User: The target is a glutaredoxin-like protein from Mortierellaceae, and the binder is a 94-residue minibinder.

Target sequence: MSVLPRLTLFTKANCGLCTTAKEALTRVQAKVPFELDEIDIYATPENVNYQKYMFDVPVVEMNGRVAMMHRVDQSKLIEILQSEQFKDIPLGQHNHEASK

Starting binder: HLTRRSVERVFKQYLELENLVKEAERAGVSKDIIDYNEYRLPNYKDFFKEFEAFLNGKASRSEATYMNVLRNLKIIIAEDKEMLRREIIKALNQ

A model of the two together, with the target as the first chain:
């Protein structure tokens, strides 16, 4: 039963903002659990979708959508994480429209 | 080829952008626009560290990769400068 949110941090080499963002994510992770993947935008040269953030790194994605970019706002991220965890819990089995 | 001269030409455009952000701030351009640009400037500057590593024979990526980055960086810097010039004119006309 894996219910942890999964965040993806897009980074590049020699990126001071990326280092700062990773430190901020680590601090939030100490307070609110989530899984973190880190992707170098050059890791798969043939996959141009990673390169779309070339000039905007660091970028944090959650659920395939950009949650924030350029820097991590820890308070805002905590809000987002708590909201997504709440949504995931109520909708685990179905999402049909109510008959009444 | 990725050459030192081609990198320096784009770096000069980056420096002009950096100055233009300062000019926009003094002209009263909105904080959101200034902040957006100020966050992107370090990102652009980091690429010049990558280009330097390549020119010194220490890069981990291909020349074609860096030539593509330099081309795209040149384009985006020009777009950012043009947007800021328009915003400066708007702010000064208030």
């Amino acid at each position: 039963m894996s219910v942890l949110p999964r965040l993806t941090l897009f980074t590049k080499a020699n990126c001071g903002l990326c280092t700062t963002a990773k430190e901020a994510l680590t601090r939030v992770q100490a307070k609110v659990p989530f899984e973190l993947d880190e992707i170098d935008i050059y890791a798969t040269p043939e996959n141009v979708n990673y390169q779309k953030y070339m000039f905007d790194v660091p970028v944090v994605e959650m659920n395939g959508r950009v949650a924030m970019m350029h820097r991590v706002d820890q308070s805002k991220l905590i809000e987002i994480l708590q909201s997504e965890q709440f949504k995931d819990i109520p909708l685990g089995q179905h999402n049909h429209e109510a008959s009444k | 080829h990725l050459t030192r001269r081609s990198v320096e030409r784009v770096f000069k455009q980056y420096l002009e952008l950096e100055n233009l952000v300062k000019e926009a701030e003094r002209a009263g351009v909105s904080k959101d626009i200034i902040d957006y640009n100020e966050y992107r400037l370090p990102n652009y500057k980091d690429f010049f560290k990558e280009f330097e590593a390549f020119l010194n024979g220490k890069a981990s990526r291909s020349e074609a990769t860096y030539m593509n980055v330099l081309r795209n960086l040149k384009i985006i810097i020009a777009e950012d400068k043009e947007m800021l010039r328009r915003e400066i004119i708007k702010a000064l006309n208030q």

Which part of the target does the binder face?

Reply: The site is mostly loops, which carry target Lys12 to Cys15, Ile41, Tyr42, Met54 to Val57, and His70. The target's Gly16 and Leu17 lie in a helix, and its Met69 in a strand. Every structure and binding outcome here comes from computation rather than experiment. Each trial mutates the template, meaning the best binder so far.

User: What does F47Y do?

Reply: Binder Phe47, in helix 2, rests against target Lys12, Tyr42, Met54 and Phe55. The mutation is predicted to be very helpful, and it enters the template. Tyrosine keeps those contacts and adds hydrogen bonds to target Tyr42 and the Met54 backbone. Its hydroxyl probably satisfies polar groups beside a patch that already suits an aromatic ring. Binder Asn43 and Asp46 also gain contacts with target Lys12.

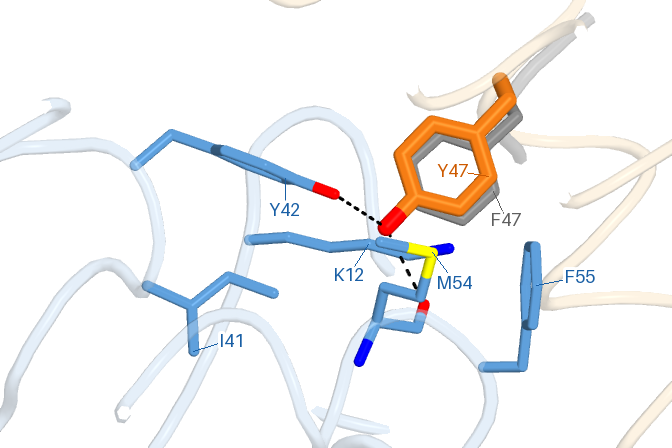
F47Y, with the old side chain gray, the new one orange, and target Lys12, Ile41, Tyr42, Met54 and Phe55 blue. The close-ups each come from a single predicted structure, whose polar contacts are dashed; some don't hold up in repeat predictions, and the text doesn't count them.

User: How about Y39G?

Reply: Binder Tyr39, in helix 2, lies against target His70 and Arg71. This trial is predicted to be harmful, so the template stays. Glycine only grazes target Leu17 and His70, and binder Asn43 and Asp46 lose contacts with target Lys12. The missing ring may matter in this template, though that is hard to separate from the shifts elsewhere.

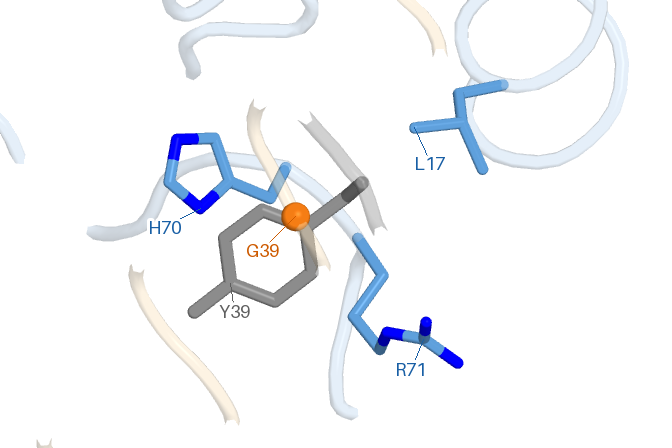
Y39G beside target Leu17, His70 and Arg71.

User: And E50V?

Reply: Binder Glu50, further along helix 2, touches target Ala13. Valine is predicted to be very harmful and is dropped. No reliable bound arrangement emerges, so there are no new contacts to interpret. Losing a negative charge near target Lys12 could contribute, as could valine's poor fit to helices.

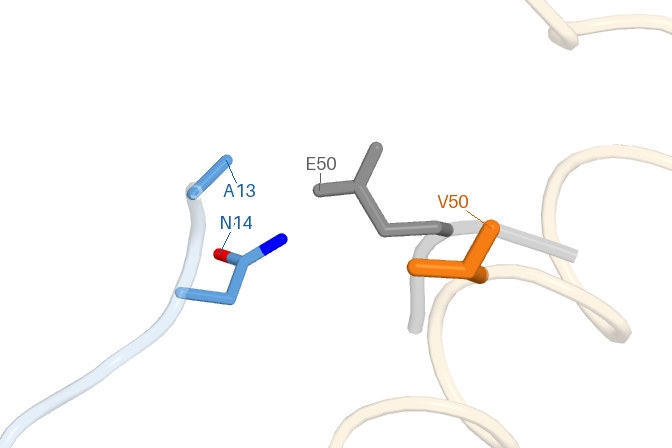
E50V near target Ala13 and Asn14.

User: What happens with Y47L?

Reply: Binder Tyr47 sits among target Lys12, Tyr42, Met54 and Phe55, hydrogen bonding to Tyr42 and the Met54 backbone. The swap is predicted to be very harmful, and tyrosine stays. The binder can no longer be placed with confidence. Leucine has neither the flat ring nor the hydroxyl, which suggests that hydrophobicity alone is insufficient here.

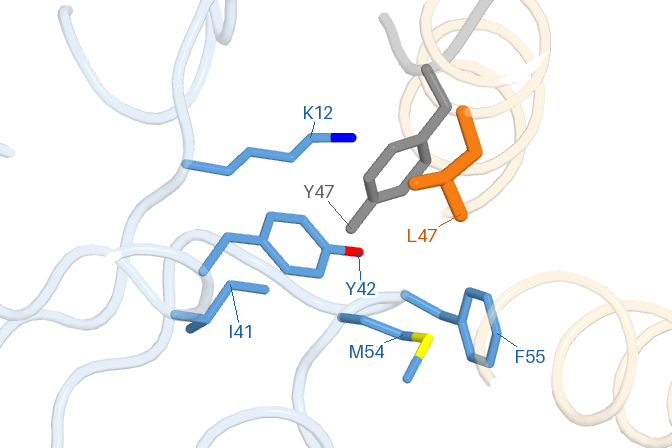
Y47L among target Lys12, Ile41, Tyr42, Met54 and Phe55.

User: How does R61H fare?

Reply: From a loop, binder Arg61 forms a salt bridge with target Asp40 and leans on target Tyr42. Histidine is predicted to be harmful and is not kept. It still meets that tyrosine, but the salt bridge goes, as do contacts from binder Asn43 and Asp46 to target Lys12. A shorter, mostly uncharged side chain is probably a poor partner for the aspartate.

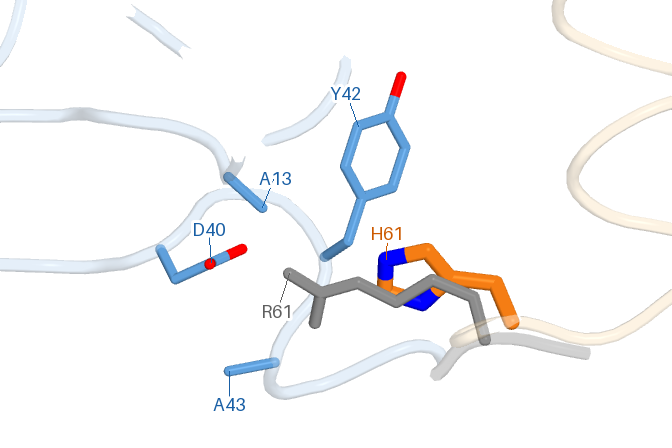
R61H with target Ala13, Asp40, Tyr42 and Ala43.

User: What about I76A?

Reply: Binder Ile76, in helix 3, contacts target Phe55. Trimming it is predicted to be helpful, so Ala76 joins Tyr47 in the template. Alanine still reaches the ring, and binder Arg61 gains a hydrogen bond to the backbone of target Tyr42. A small side chain that favors helices may let the binder settle more comfortably.

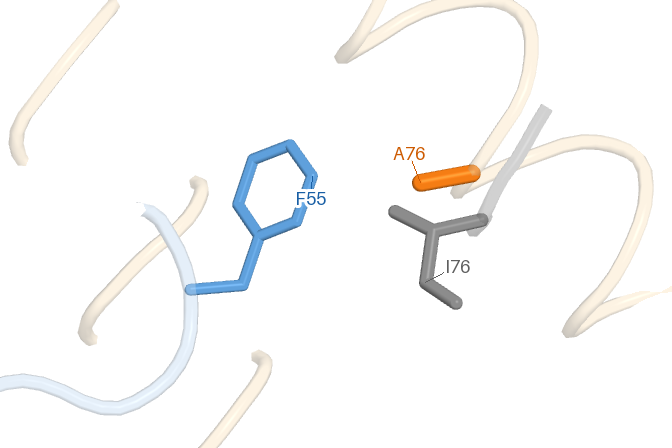
I76A against target Phe55.

User: What does R61I change?

Reply: Binder Arg61 now has that backbone hydrogen bond, along with its packing against target Tyr42 and its salt bridge to target Asp40. The mutation is predicted to be harmful, and arginine remains. Isoleucine preserves only the packing. Target Lys12 gains a salt bridge with binder Glu50 but loses contacts with binder Asn43 and Asp46. As with histidine, the loss of arginine's reach and charge is a likely cause.

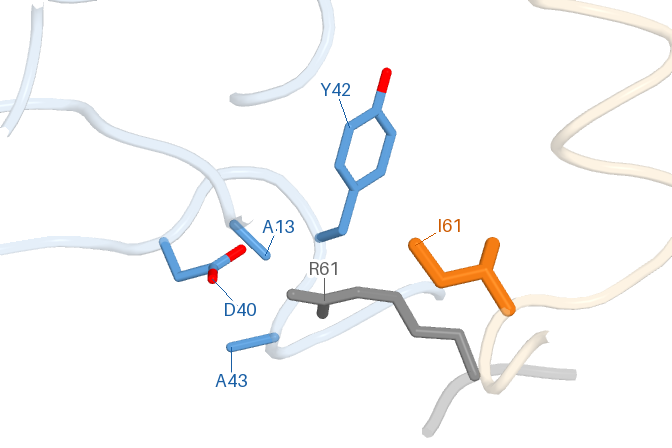
R61I with target Ala13, Asp40, Tyr42 and Ala43.

User: And V69W?

Reply: In helix 3, binder Val69 touches target Tyr42 and Met54. Tryptophan is predicted to be harmful and is set aside. It meets the same residues, but binder Asp46 and Lys49 lose touch with target Asn14, and target Leu17 trades binder Pro42 for binder Tyr39. The bulky ring may nudge the binder out of position.

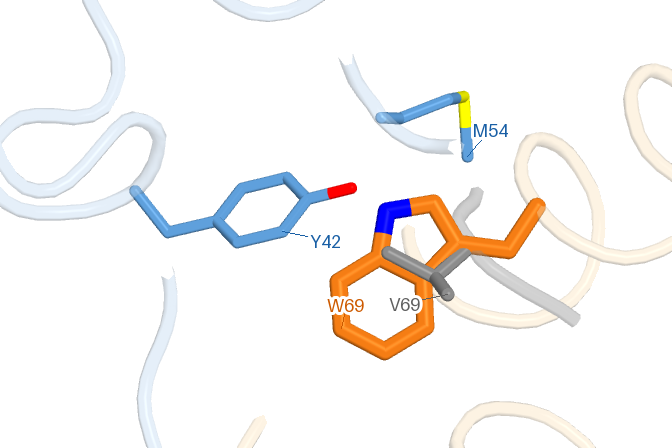
V69W beside target Tyr42 and Met54.

User: What does Y39G do on the present template?

Reply: Here binder Tyr39 lies against target His70 and Arg71 and hydrogen bonds to the latter. This time glycine is predicted to be harmless, with no gain, so the template is unchanged. It hardly reaches target Leu17 and His70, and binder Asn43 and Asp46 again lose contacts with target Lys12. New packing of binder Tyr36 on target Met69, and of binder Arg40 on target Asp56, may compensate.

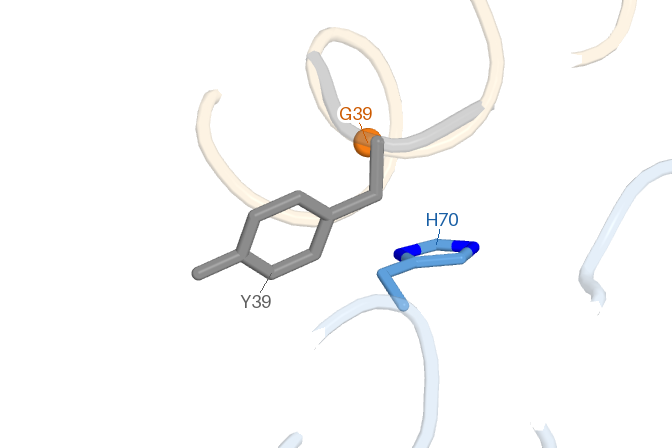
Y39G near target His70, with the old binder laid onto the new pose.

User: How about Y44W/A76G?

Reply: Binder Tyr44 in helix 2 and Ala76 in helix 3 both touch target Phe55. Together the mutations are predicted to be very harmful, and neither is kept. Tryptophan maintains contact with that ring, but glycine scarcely reaches it and binder Tyr47 loses it. Crowding by tryptophan or loosening of the helix by glycine could be responsible, and this trial cannot separate them.

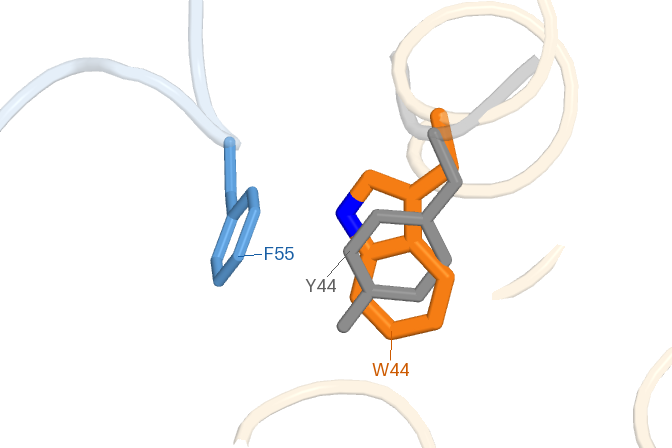
Y44W against target Phe55.

User: What happens with Y39G/P42E?

Reply: Binder Tyr39 contacts target His70 and Arg71, while binder Pro42, also in helix 2, rests on target Leu17. The pair is predicted to be very helpful, and both enter the template. Glutamate keeps the leucine contact, while glycine makes almost none. Binder Asn43 gains a hydrogen bond to the target Asp56 backbone and loses those to target Lys12. Binder Tyr36 and Arg40 gain packing on target Met69 and His70, respectively.

Since Y39G alone is neutral on the same template, the gain points to P42E, at least alongside glycine. Proline lacks the backbone NH that a helix uses for hydrogen bonding, so replacing it may improve the helix next to binder Asn43.

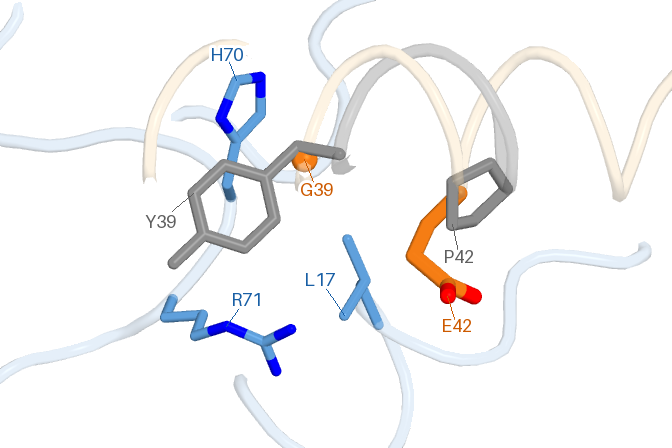
Y39G/P42E with target Leu17, His70 and Arg71.

User: And L73I?

Reply: Binder Leu73, in helix 3, sits against target Phe55. Isoleucine is predicted to be harmless but no better, so leucine stays. The new side chain touches the same ring, although binder Val69 no longer does. The exact branching at this position seems to matter little.

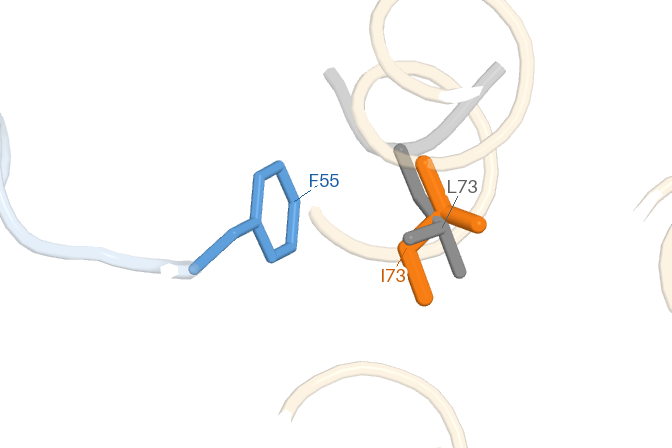
L73I beside target Phe55.

User: What about L73E?

Reply: This puts a charge where binder Leu73 meets target Phe55. The effect is predicted to be neutral, leaving the template as it is. Glutamate also contacts the ring, while binder Asn72 loses touch with target Met54. Its methylene groups may supply the packing while the charged tip stays in water.

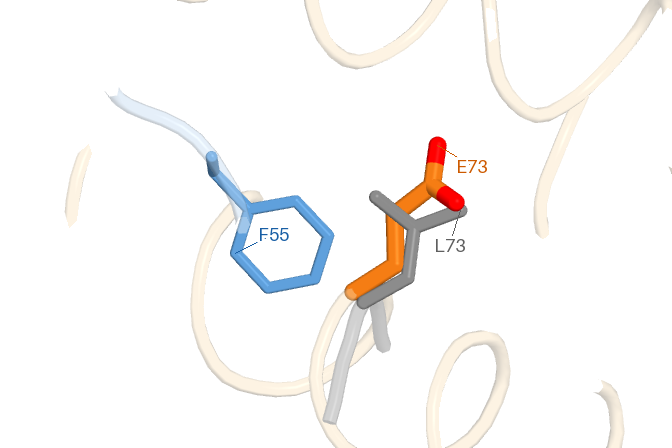
L73E beside target Phe55.

User: How does S60D fare?

Reply: Binder Ser60, in a loop, only brushes target Asn14. Aspartate is predicted to be harmless, without enough benefit to be kept. It does form a hydrogen bond with that asparagine, but such a bond may merely replace one with water.

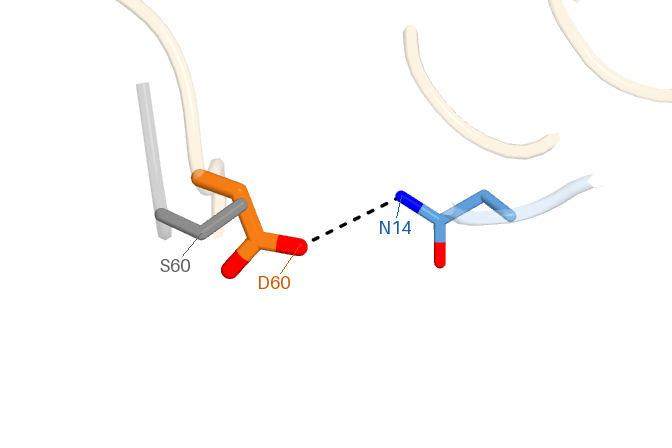
S60D near target Asn14.

User: What does N72H/L73M do?

Reply: In helix 3, binder Asn72 touches target Met54 and Phe55, and binder Leu73 touches the latter. The combination is predicted to be neutral and is not carried forward. Both replacements keep those partners, and binder Val69 gains contact with target Met54. This stretch appears to accept varied side chains.

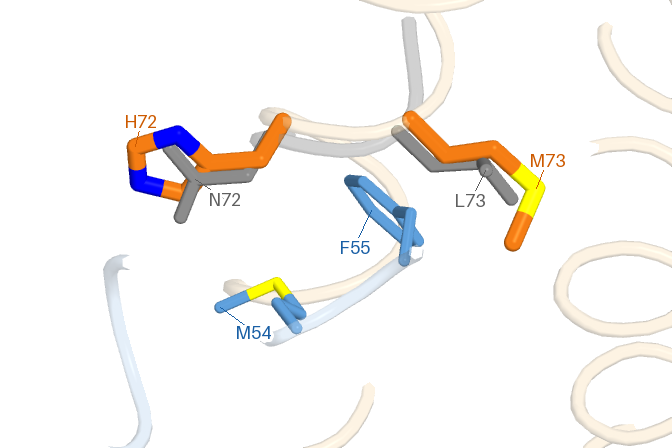
N72H/L73M against target Met54 and Phe55.

User: And D35Y/R40A?

Reply: Both sit in helix 2. Binder Asp35 grazes target His70, while binder Arg40 lies against target His70 and Asp56, forming a salt bridge with the aspartate. This pair is predicted to be harmful, so the template holds. Binder Tyr35 makes a backbone hydrogen bond to target Arg71, which also gains a salt bridge with binder Glu38. Alanine, however, only skims target Phe55 and His70, and binder Asn43 loses its contacts with target Asp56. The losses around that aspartate plausibly outweigh the gains, though neither mutation is tested alone.

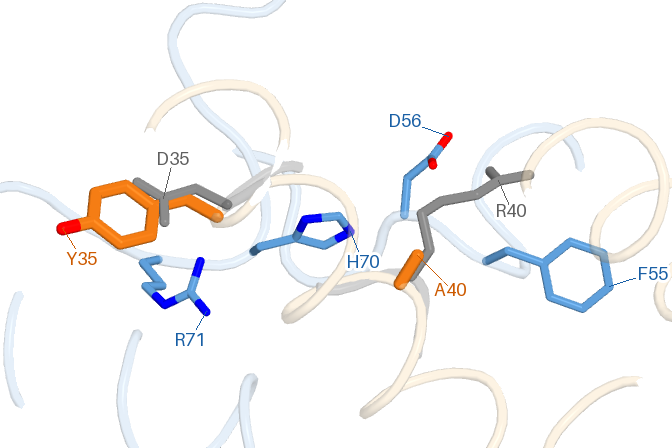
D35Y/R40A with target Phe55, Asp56, His70 and Arg71.

User: What about L73M by itself?

Reply: Binder Leu73 again starts against target Phe55. Methionine is predicted to be harmless, with no advantage, and is not adopted. It keeps the ring contact, while binder Asn72 loses target Met54. Like isoleucine and glutamate, it probably offers enough carbon surface for this spot.

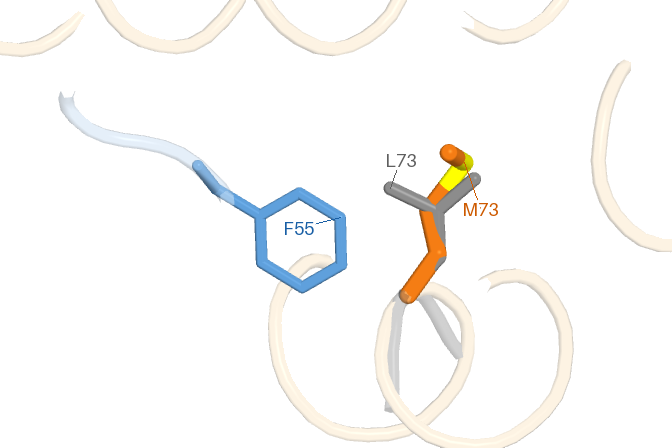
L73M beside target Phe55.

User: What happens with N43F/N72Q?

Reply: Binder Asn43, in helix 2, nestles against target Phe55, Asp56 and Val57 and hydrogen bonds to their backbone. Binder Asn72 touches target Met54 and Phe55. The double mutation is predicted to be very harmful and is rejected. It yields no dependable bound structure. Phenylalanine's side chain cannot make asparagine's hydrogen bonds and needs more room, which makes it a suspect, but a contribution from N72Q cannot be excluded.

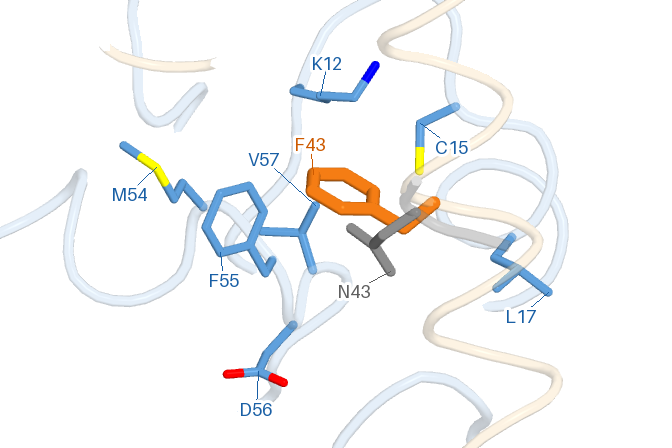
N43F among target Lys12, Cys15, Leu17 and Met54 to Val57.

User: Which design comes out best overall?

Reply: The template carrying Y39G/P42E/F47Y/I76A. Its predicted binding is far better than that of the starting design, and its interface is modelled with confidence.

Final binder: HLTRRSVERVFKQYLELENLVKEAERAGVSKDIIDYNEGRLENYKDYFKEFEAFLNGKASRSEATYMNVLRNLKIAIAEDKEMLRREIIKALNQ

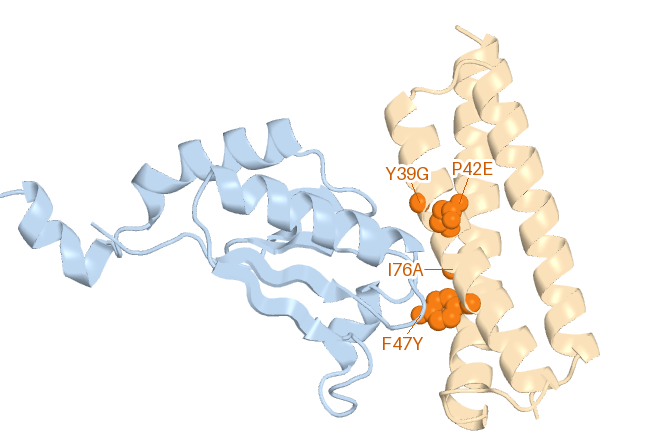
The whole final complex, with the target pale blue, the binder pale orange, and side chains that differ from the start as orange spheres.

User: What does this target want from a binder?

Reply: The predictions favor a binder that surrounds target Phe55 and hydrogen bonds to the backbone of its loop. Helix 2 carries most of the interface. Binder position 47 does best with tyrosine, whose ring packs while its hydroxyl finds polar partners. Small, polar binder Asn43 bonds to the backbone of target Phe55 to Val57, and positive binder Arg40 pairs with target Asp56. Negative binder Glu50 pairs with target Lys12. Aromatic binder Tyr36 covers target Met69 and His70, and binder Tyr44 flanks target Phe55.

Elsewhere on the binder, the predictions favor glutamate over proline at 42 when glycine is at 39, and alanine over isoleucine at 76. Arginine is preferred at 61, although in the final model it only rests against target Tyr42. Binder positions 60, 72 and 73 allow some variation without gain.

They disfavor leucine at binder position 47, valine at 50, histidine or isoleucine at 61, and tryptophan at 69. The pairs Y44W/A76G, D35Y/R40A and N43F/N72Q are also best avoided, as each alters residues that meet the target's Phe55 loop.